# Editing an antibody Fv against a CBS domain-containing protein

The target was a CBS domain-containing protein from Muribaculaceae.

Target sequence, possibly a single domain: MIPTHMDAIHISTARRIMEENEFSVSFLTAAGEIRHIDRAVSLRYDYLTGTRNIKCLFDDRPPNIRRIRDVFIYEINDIEVYI

Starting Fv, numbered sequentially along each chain: VH: QVQLQQSGADLVRPGASVKLSCTASGFTRTSPKIHWVKQRPEQGLEWIGRINIKSGIKKYAPKFQDKATLTADTSSNTAYLQLSSLTSEDTAVYYCGRAMPLSSWGQGTTLTVSS VL: DIVMTQSQKLMSTSVGDRVSITCKASQIVGTNVAWYQQKPGQSPKPLIYLASRRYTGVPDRFTGSGSGTDFTLTINNVQSDDLADYFCLQFTPSTTTFGAGTKLELK

Folding the sequences together gives this model.
Amino acid sequence: MIPTHMDAIHISTARRIMEENEFSVSFLTAAGEIRHIDRAVSLRYDYLTGTRNIKCLFDDRPPNIRRIRDVFIYEINDIEVYI
Amino acid sequence: QVQLQQSGADLVRPGASVKLSCTASGFTRTSPKIHWVKQRPEQGLEWIGRINIKSGIKKYAPKFQDKATLTADTSSNTAYLQLSSLTSEDTAVYYCGRAMPLSSWGQGTTLTVSS
Amino acid sequence: DIVMTQSQKLMSTSVGDRVSITCKASQIVGTNVAWYQQKPGQSPKPLIYLASRRYTGVPDRFTGSGSGTDFTLTINNVQSDDLADYFCLQFTPSTTTFGAGTKLELK
């Protein structure tokens, strides 16, 4: 599918960014809500389920680990993502 | 598309404070982060910091930690840059920009600090 | 802090030339680099993001390259409209740092 947003990146580029760098991410939760994490690092990706553990980093509280699904990512580093 | 409208030019005396504004309008999907950038005449761009208008979470460049205060009003989609204890070194154009990698920029606000 | 160094402050060129503007990061930044064009009295205009991708509407004579620490903006077939200041930028979730800029002018 050709993206309708002209300044967006393909999911494969988004995955490379996540694997190589600390990143910000916006994604859709299972409850249908959009969540934004300001600072995260990628941990493990599970190819069978298409899910990724990310470590969410905060300046003023302990980090936590969240499992996300790559295909529900809307933005990486505030850049829109398409599949 | 997001559009950024900044407050008008200002002339202030040394020692005073000023509060500049940047209002976001148009289409936005996810994170309403606003960045602030300083540019002195014929000089480079300096990142001041950023604020997420919705959450209020902010980050400052170390150089501006004691000069700048970032605030926001979620109901009006407006970010504010307050500059304190003004000196001639604060004379500059101040830009706001949407998110990384600063794909949308406001028109700039010229601040002149003069006796 | 990550420092972005543009070693050339001023470059003189002629219409039709090929010009390369360089930027060096003090730490590895991967491809998290963007380039901006600024003309007097105007806001910076985005050119390149992710080191090599053009923003919509940017002519293909502007190309970006590099990864890691060394980045280049190349302008092929320079036009008079390309005479401006050019800034590199690194961006991370925590900070954003600009290079000092390179002014491009006609001989």
């Amino acid at each position: 599918m050709i993206p309708t947003h002209m300044d967006a990146i393909h999911i494969s580029t988004a995955r490379r960014i996540m694997e190589e760098n600390e990143f910000s991410v916006s994604f859709l939760t299972a409850a249908g809500e959009i969540r934004h994490i300001d600072r995260a690092v990628s941990l493990r990706y599970d190819y069978l389920t298409g899910t990724r553990n990310i470590k969410c980093l905060f300046d003023d509280r302990p980090p936590n680990i969240r499992r996300i699904r790559d295909v529900f990512i809307y933005e990486i580093n505030d850049i829109e993502v398409y599949i | 598309q997001v559009q950024l409208q900044q407050s008008g030019a200002d002339l202030v005396r040394p020692g005073a404070s000023v509060k500049l504004s940047c209002t976001a309008s148009g289409f936005t999907r996810t994170s309403p982060k606003i960045h602030w950038v300083k540019q002195r005449p014929e000089q480079g761009l300096e990142w001041i910091g950023r604020i997420n208008i919705k959450s209020g979470i902010k980050k400052y460049a170390p150089k501006f930690q004691d000069k700048a205060t970032l605030t926001a009003d979620t109901s009006s989609n407006t970010a504010y840059l307050q500059l304190s204890s003004l000196t001639s070194e604060d004379t500059a154009v101040y830009y706001c920009g949407r998110a990384m990698p600063l794909s949308s920029w406001g028109q700039g606000t010229t601040l002149t600090v003069s006796s | 802090d990550i420092v972005m160094t543009q070693s050339q402050k001023l470059m003189s060129t002629s219409v039709g030339d090929r010009v390369s503007i360089t930027c060096k990061a003090s730490q590895i930044v991967g491809t998290n680099v963007a380039w901006y064009q600024q003309k007097p009295g105007q806001s910076p205009k985005p050119l390149i993001y992710l080191a090599s991708r053009r923003y919509t509407g940017v002519p293909d004579r502007f190309t970006g390259s590099g990864s890691g620490t060394d980045f280049t903006l190349t302008i092929n077939n320079v036009q008079s409209d390309d005479l401006a200041d050019y800034f590199c930028l690194q961006f991370t979730p925590s900070t954003t740092t600009f290079g000092a800029g390179t002014k491009l002018e006609l001989k």

All structures and outcomes below were computed from predictions of the binding interface, and none was measured.

## Round 1: light-chain G30T

Light-chain G30T, in CDR-L1, was predicted to strengthen binding. Gly30 had made no steady contact, whereas Thr30 hydrogen-bonded to target Asn21 and rested against it. Threonine offers a hydroxyl and a small packing surface, which plausibly suited this loop amide. Light-chain Ser94 also gained a hydrogen bond to target Glu22. The edit was carried forward.

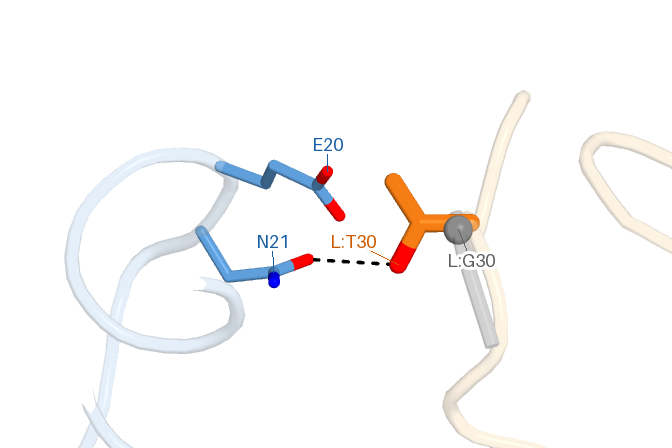
Light-chain G30T beside target Glu20 and Asn21, with the old side chain gray, the new one orange and target residues blue. These views use one predicted model apiece and draw its polar contacts as dashes; the text counts only contacts that most of the models share.

## Round 2: heavy-chain T30R and N52L, light-chain Y49F

Heavy-chain T30R and N52L with light-chain Y49F were strongly disfavored by the calculation and were dropped. In the best design so far, heavy-chain Thr30 lay against target Glu75, heavy-chain Asn52 grazed target His36 and Asp38, and the light-chain framework residue Tyr49 packed against target Asp7 and Ile79. The variant could not be placed reliably. Crowding by arginine or the loss of either polar group could have contributed, but the edits were not separated.

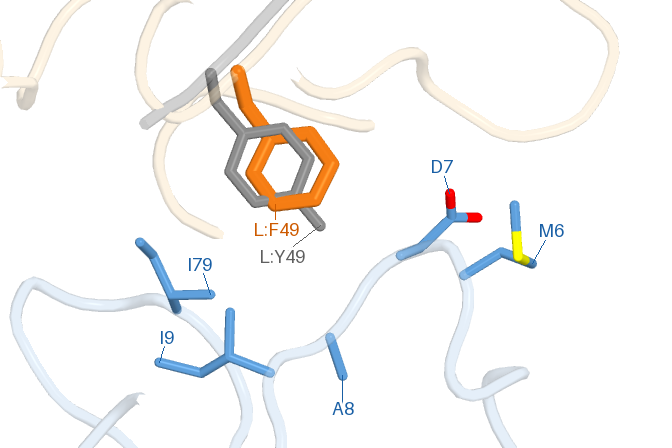
Light-chain Y49F with target Met6, Asp7, Ala8, Ile9 and Ile79.

## Round 3: heavy-chain M100Q, light-chain S94T

The design with heavy-chain M100Q and light-chain S94T was predicted to bind more weakly. In CDR-H3, Met100 had brushed target Asn77, Asp78 and Ile79, while Gln100 settled against Asp78. In CDR-L3, Ser94 had hydrogen-bonded to target Glu22, but Thr94 leaned on target Arg39 instead. The new packing may not have repaid the lost hydrogen bond. Neither edit was kept.

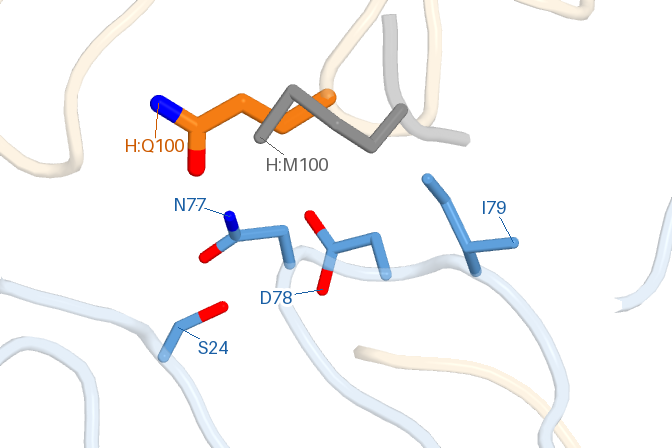
Heavy-chain M100Q with target Ser24, Asn77, Asp78 and Ile79.

## Round 4: heavy-chain R29F, S31V and P101R

Together, heavy-chain R29F, S31V and P101R were predicted to be advantageous. CDR-H1 gave up some contact: Arg29 had packed against target Ile34 and Tyr74, which Phe29 only skimmed, and Val31 lost the contact that Ser31 had made with target His36.

In CDR-H3, Pro101 had lacked a steady partner, whereas Arg101 hydrogen-bonded to the backbone of target Asp78 and lay against target Ile79. The backbone of heavy-chain Met100 also gained a hydrogen bond to Asp78, and light-chain Tyr49 gained one to the backbone of target Asp7. Replacing rigid proline with a long hydrogen-bond donor may have helped the loop fit, although the gain could only be assigned to the set. All three edits were carried forward.

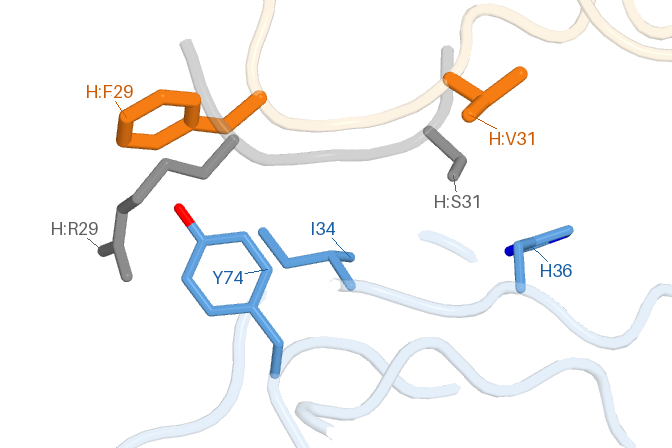
Heavy-chain R29F and S31V with target Ile34, His36 and Tyr74.

## Round 5: heavy-chain I57L

Heavy-chain I57L, in CDR-H2, was predicted to weaken binding greatly. Ile57 had only a glancing contact with target Asp38, and Leu57 had no steady one. The Fv shifted on the target, and light-chain Asn32 lost its hydrogen bond to target Asn21. So faint a contact hardly explained the penalty; isoleucine's branching near the backbone may instead have supported the loop's shape. Ile57 was retained.

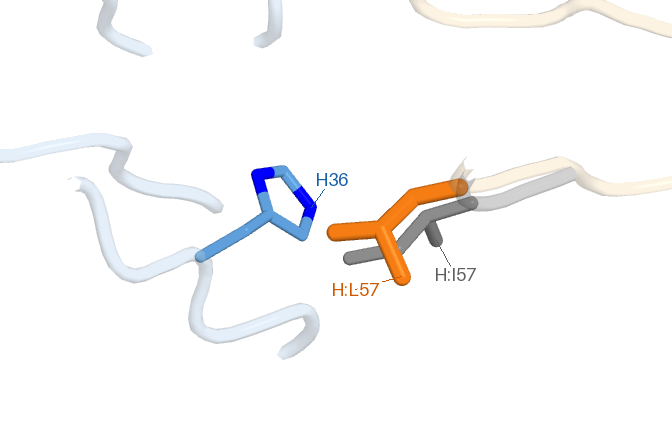
Heavy-chain I57L near target His36, with the old binder laid onto the new pose.

## Round 6: light-chain T92K

Light-chain T92K, in CDR-L3, was predicted to be severely damaging. Thr92 had no lasting contact with the target, and the lysine variant gave no dependable binding arrangement, so contacts did not explain the result. The round 4 design remained the best design so far.

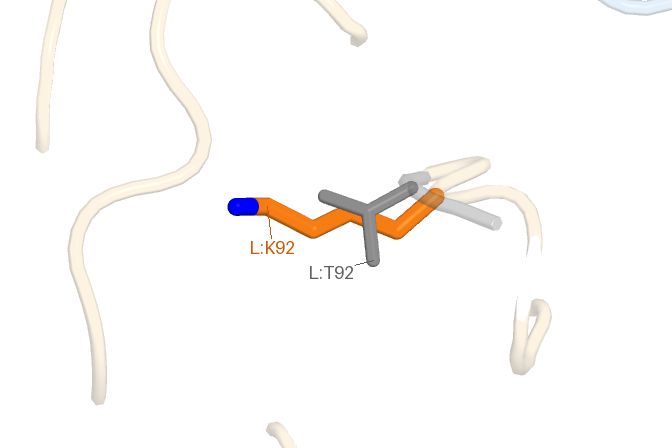
Light-chain T92K, with no target residue close enough to be drawn.

## Round 7: heavy-chain T30N and M100R, light-chain T30S

Combining heavy-chain T30N and M100R with light-chain T30S was heavily disfavored by the calculation. Heavy-chain Thr30 had rested on target Tyr74 and Glu75. Heavy-chain Met100 had packed against target Asn77 and Asp78, bonding to the latter through its backbone, and light-chain Thr30 had hydrogen-bonded to target Asn21.

The new complex was too uncertain to read. Both threonine replacements removed a methyl group, and Arg100 placed another positive charge beside heavy-chain Arg101, any of which might have disturbed the fit. The set was discarded.

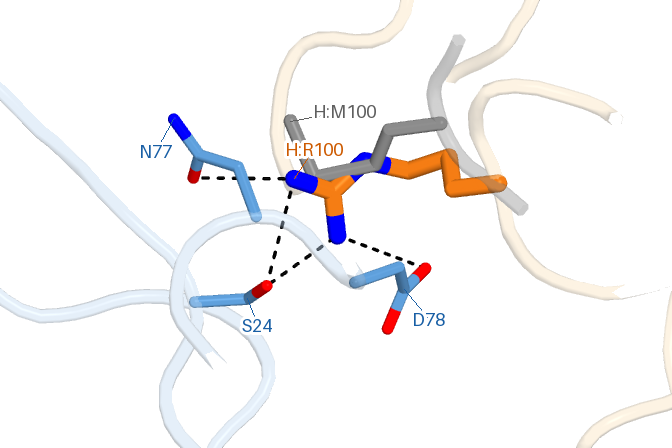
Heavy-chain M100R with target Ser24, Asn77 and Asp78.

## Round 8: heavy-chain A99L and R101K, light-chain P93V

With heavy-chain A99L and R101K and light-chain P93V, the Fv was predicted to bind far more weakly. Heavy-chain Ala99 had sat against target Asp78, heavy-chain Arg101 had engaged that residue's backbone and target Ile79, and light-chain Pro93 had nestled against target Glu22, Phe23 and Arg39.

No trustworthy placement emerged. Leucine may have been too bulky, lysine kept arginine's charge without its hydrogen-bonding geometry, and valine lacked proline's backbone constraint. The cause remained unresolved, and none of the edits was kept.

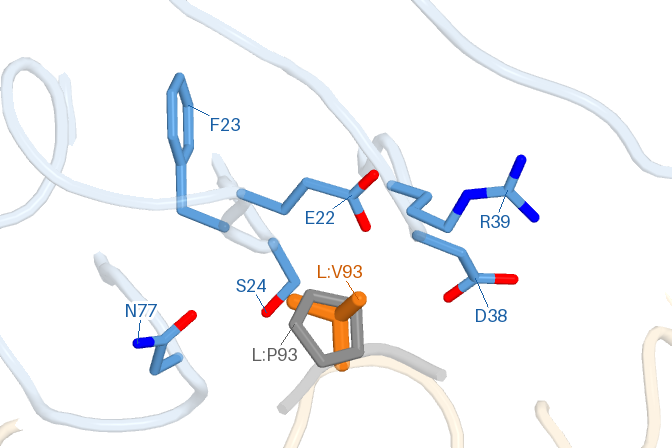
Light-chain P93V with target Glu22, Phe23, Ser24, Asp38, Arg39 and Asn77.

## Round 9: heavy-chain F29Y, light-chain T92K

The design pairing heavy-chain F29Y with light-chain T92K was predicted to bind more tightly. Heavy-chain Phe29 had lightly touched target Ile34 and Tyr74, and Tyr29 grazed only Tyr74. Light-chain Lys92, unlike the threonine before it, packed against target Glu22, whose negative charge plausibly suited it. Light-chain Ser94 added a backbone hydrogen bond to Glu22, while light-chain Asn32 lost its bond to target Asn21.

This variant differed from that of round 6 only by the hydroxyl of heavy-chain Tyr29. The outcome with Lys92 therefore depended on a residue in the other chain, for reasons that the slight contact of Tyr29 did not reveal. Both edits were carried forward.

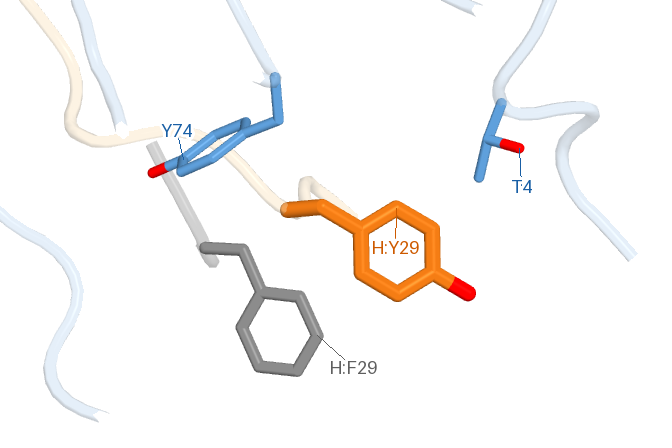
Heavy-chain F29Y with target Thr4 and Tyr74.

## Round 10: light-chain R53T

Light-chain R53T, in CDR-L2, was predicted to weaken binding. Arg53 had lain along target Ile9 and hydrogen-bonded to Thr13 in a target helix. Thr53 held neither contact, probably because it was too short to reach. Light-chain Asn32 regained its hydrogen bond to target Asn21, but this evidently did not compensate, and Arg53 stayed.

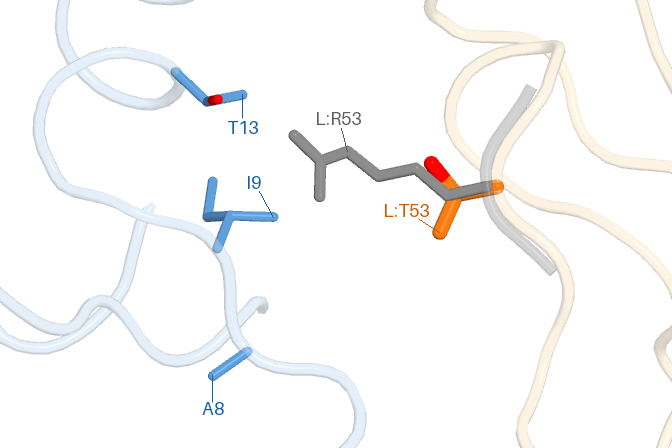
Light-chain R53T with target Ala8, Ile9 and Thr13.

## Round 11: light-chain P93S

Light-chain P93S was predicted to be highly damaging. The Pro93 ring had fitted against target Glu22, Phe23 and Arg39, and with serine the Fv found no well-defined position. This single edit suggested that proline's nonpolar surface, its stiffening of CDR-L3, or both were important, since a small, polar serine supplies neither. Pro93 was retained.

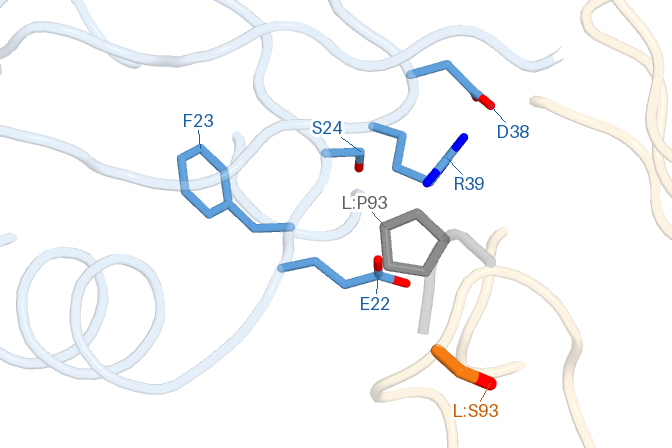
Light-chain P93S laid onto the earlier design's pose, with target Glu22, Phe23, Ser24, Asp38 and Arg39.

## Round 12: heavy-chain R50K, light-chain F91L

Heavy-chain R50K with light-chain F91L was sharply disfavored by the calculation. Arg50 in CDR-H2 had only just reached target Asp38, and Phe91 in CDR-L3 had made similarly faint contact with target Asn77. The variant's contacts could not be established. Although the edits preserved charge and hydrophobicity respectively, the original shapes may have braced the binding loops from within. Both edits were dropped.

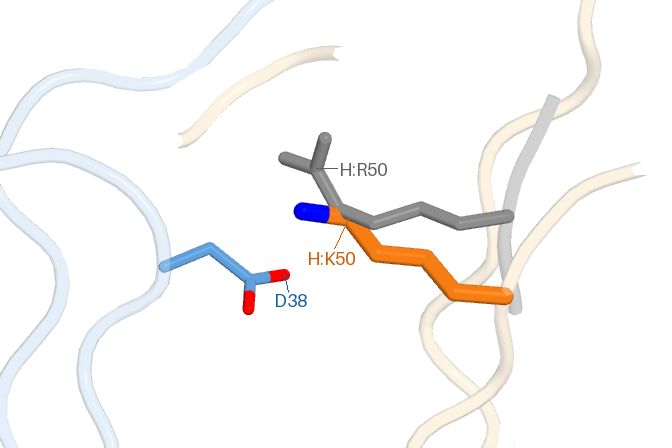
Heavy-chain R50K with target Asp38.

## Round 13: heavy-chain Y29F and P32K, light-chain R53T

Heavy-chain Y29F and P32K plus light-chain R53T were predicted to weaken binding drastically. In CDR-H1, Tyr29 had skimmed target Tyr74 and Pro32 had no steady partner, while light-chain Arg53 had held target Ile9 and Thr13. The variant lacked a credible binding mode.

R53T had already been disfavored alone, and Y29F recreated the round 6 pairing of heavy-chain Phe29 with light-chain Lys92. The effect of P32K therefore could not be judged. The round 9 design remained the best design so far.

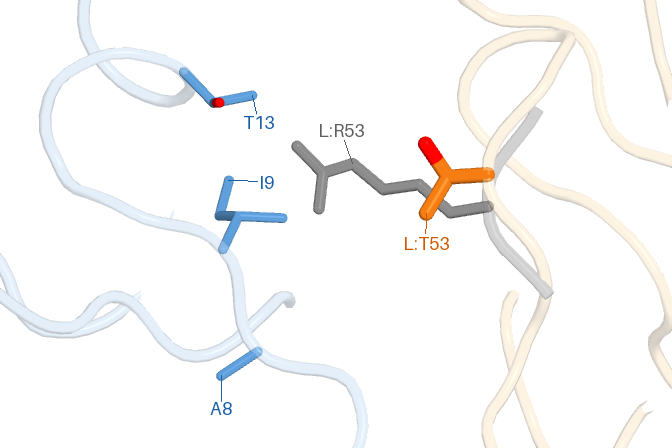
Light-chain R53T with target Ala8, Ile9 and Thr13, the variant laid onto the earlier design's pose.

## Round 14: heavy-chain Y29F and I57L, light-chain R53T

The Fv carrying heavy-chain Y29F and I57L and light-chain R53T was predicted to bind much more weakly. Heavy-chain Ile57 by now had no steady target contact, and the other edits again replaced the residues facing target Tyr74, Ile9 and Thr13. The variant's position was unresolved. The outcome was consistent with rounds 5, 6 and 10, and gave no sign that these changes could offset one another. None was adopted.

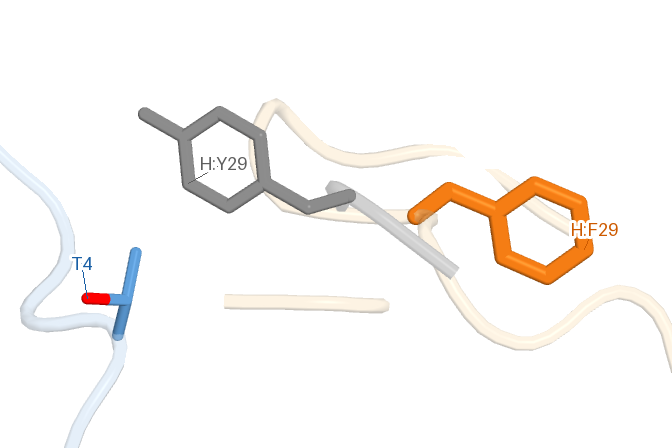
Heavy-chain Y29F near target Thr4, overlaid on the earlier design's pose.

## Round 15: heavy-chain R101N, light-chain P93Q

Heavy-chain R101N and light-chain P93Q were jointly predicted to be very damaging. Arg101 had reached the target's Asp78 backbone and Ile79, and Pro93 had met target Glu22, Phe23 and Arg39. No reliable complex showed what replaced these contacts. Asparagine may have been too short, but every variant lacking Pro93 had fared badly, so that loss alone might have sufficed. Both original residues stayed.

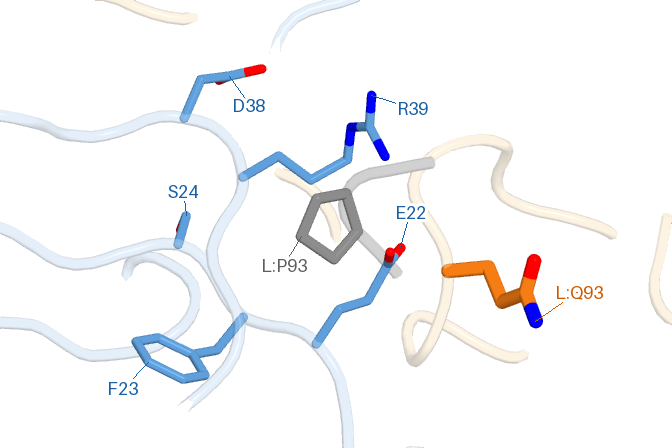
Light-chain P93Q overlaid on the earlier design's pose, with target Glu22, Phe23, Ser24, Asp38 and Arg39.

## Round 16: heavy-chain K59R, light-chain S94Y

The pair of heavy-chain K59R and light-chain S94Y was strongly disfavored by the calculation. Lys59 in CDR-H2 had formed a salt bridge with target Asp59, and light-chain Ser94 had hydrogen-bonded to target Glu22 through both backbone and side chain. The edited Fv could not be positioned with confidence. Arginine could in principle keep the salt bridge, whereas tyrosine would carry its hydroxyl much farther out than serine, but neither edit was tested alone. Neither was kept.

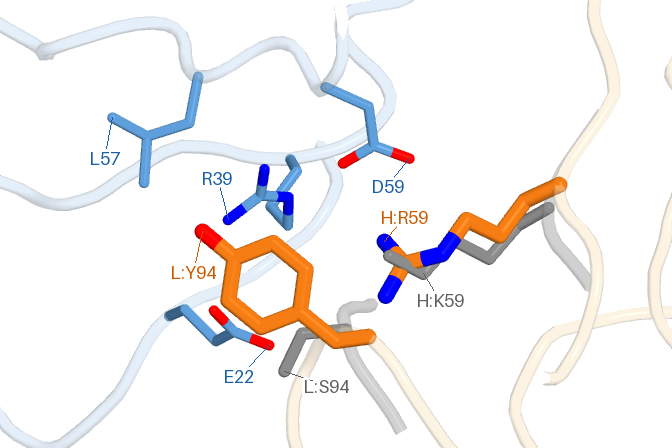
Light-chain S94Y and heavy-chain K59R laid onto the earlier design's pose, with target Glu22, Arg39, Leu57 and Asp59.

## Round 17: light-chain Y49K and T56M

Light-chain Y49K and T56M were predicted to weaken binding severely. Tyr49 had packed against target Asp7 and Ile79 and hydrogen-bonded to the Asp7 backbone. Thr56, in CDR-L2, had rested on target Met6 and bonded to Asp7 through both its backbone and its side chain. The variant had no convincing placement. Removing an aromatic ring and both hydroxyls probably undermined contact with the target's N-terminal loop, and the edits were discarded.

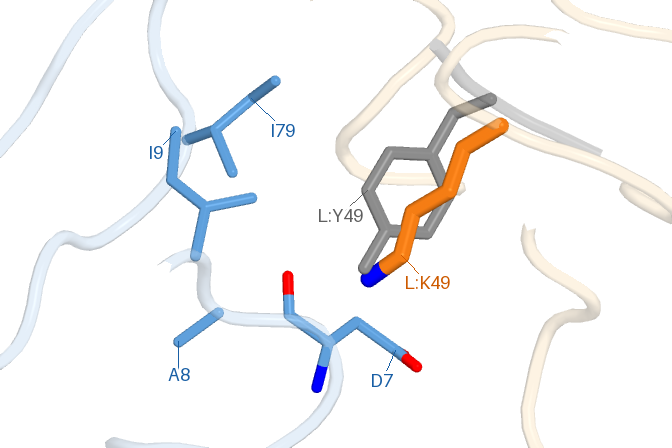
Light-chain Y49K overlaid on the earlier design's pose, with target Asp7, Ala8, Ile9 and Ile79.

## The resulting design

The round 9 design was the overall best, carrying heavy-chain R29Y, S31V and P101R and light-chain G30T and T92K. It was predicted to bind far more tightly than the starting Fv, although confidence in its modelled interface was only moderate.

Final sequence: VH: QVQLQQSGADLVRPGASVKLSCTASGFTYTVPKIHWVKQRPEQGLEWIGRINIKSGIKKYAPKFQDKATLTADTSSNTAYLQLSSLTSEDTAVYYCGRAMRLSSWGQGTTLTVSS VL: DIVMTQSQKLMSTSVGDRVSITCKASQIVTTNVAWYQQKPGQSPKPLIYLASRRYTGVPDRFTGSGSGTDFTLTINNVQSDDLADYFCLQFKPSTTTFGAGTKLELK

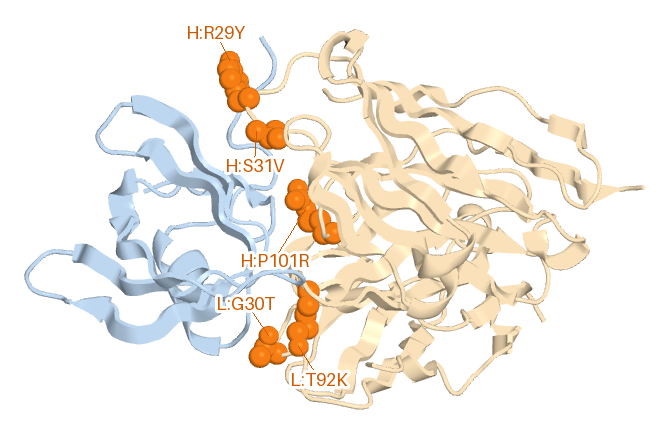
The whole final complex, with the target pale blue, the binder pale orange and side chains that differ from the start as orange spheres.

## What the predictions favored

On the heavy chain, the predictions favored a CDR-H3 fitted to target Asn77, Asp78 and Ile79, with small Ala99, uncharged Met100 and the long donor Arg101. Lysines met the acidic surface: heavy-chain Lys33, never edited, formed salt bridges with target Asp38 and Asp78 and a hydrogen bond with target His36, while heavy-chain Lys59 paired with target Asp59. Heavy-chain Thr30 supplied compact packing against target Glu75.

On the light chain, they favored the hydroxyl-bearing Tyr49 and Thr56 at target Asp7, and the reach of Arg53 toward target Ile9 and Thr13. The unedited Leu50 covered the hydrophobic target residues Ile17 and Ile79. Around target Glu22, the preferred CDR-L3 had rigid Pro93, small and polar Ser94, and positive Lys92, the last only alongside heavy-chain Tyr29. Light-chain Thr30 was favored when introduced, though its bond to target Asn21 was not among the final contacts.

The predictions argued most directly against shortening light-chain Arg53, replacing light-chain Pro93 or exchanging heavy-chain Ile57 for leucine. They also cautioned against assuming that a conservative edit, or one at a position with little target contact, would be tolerated.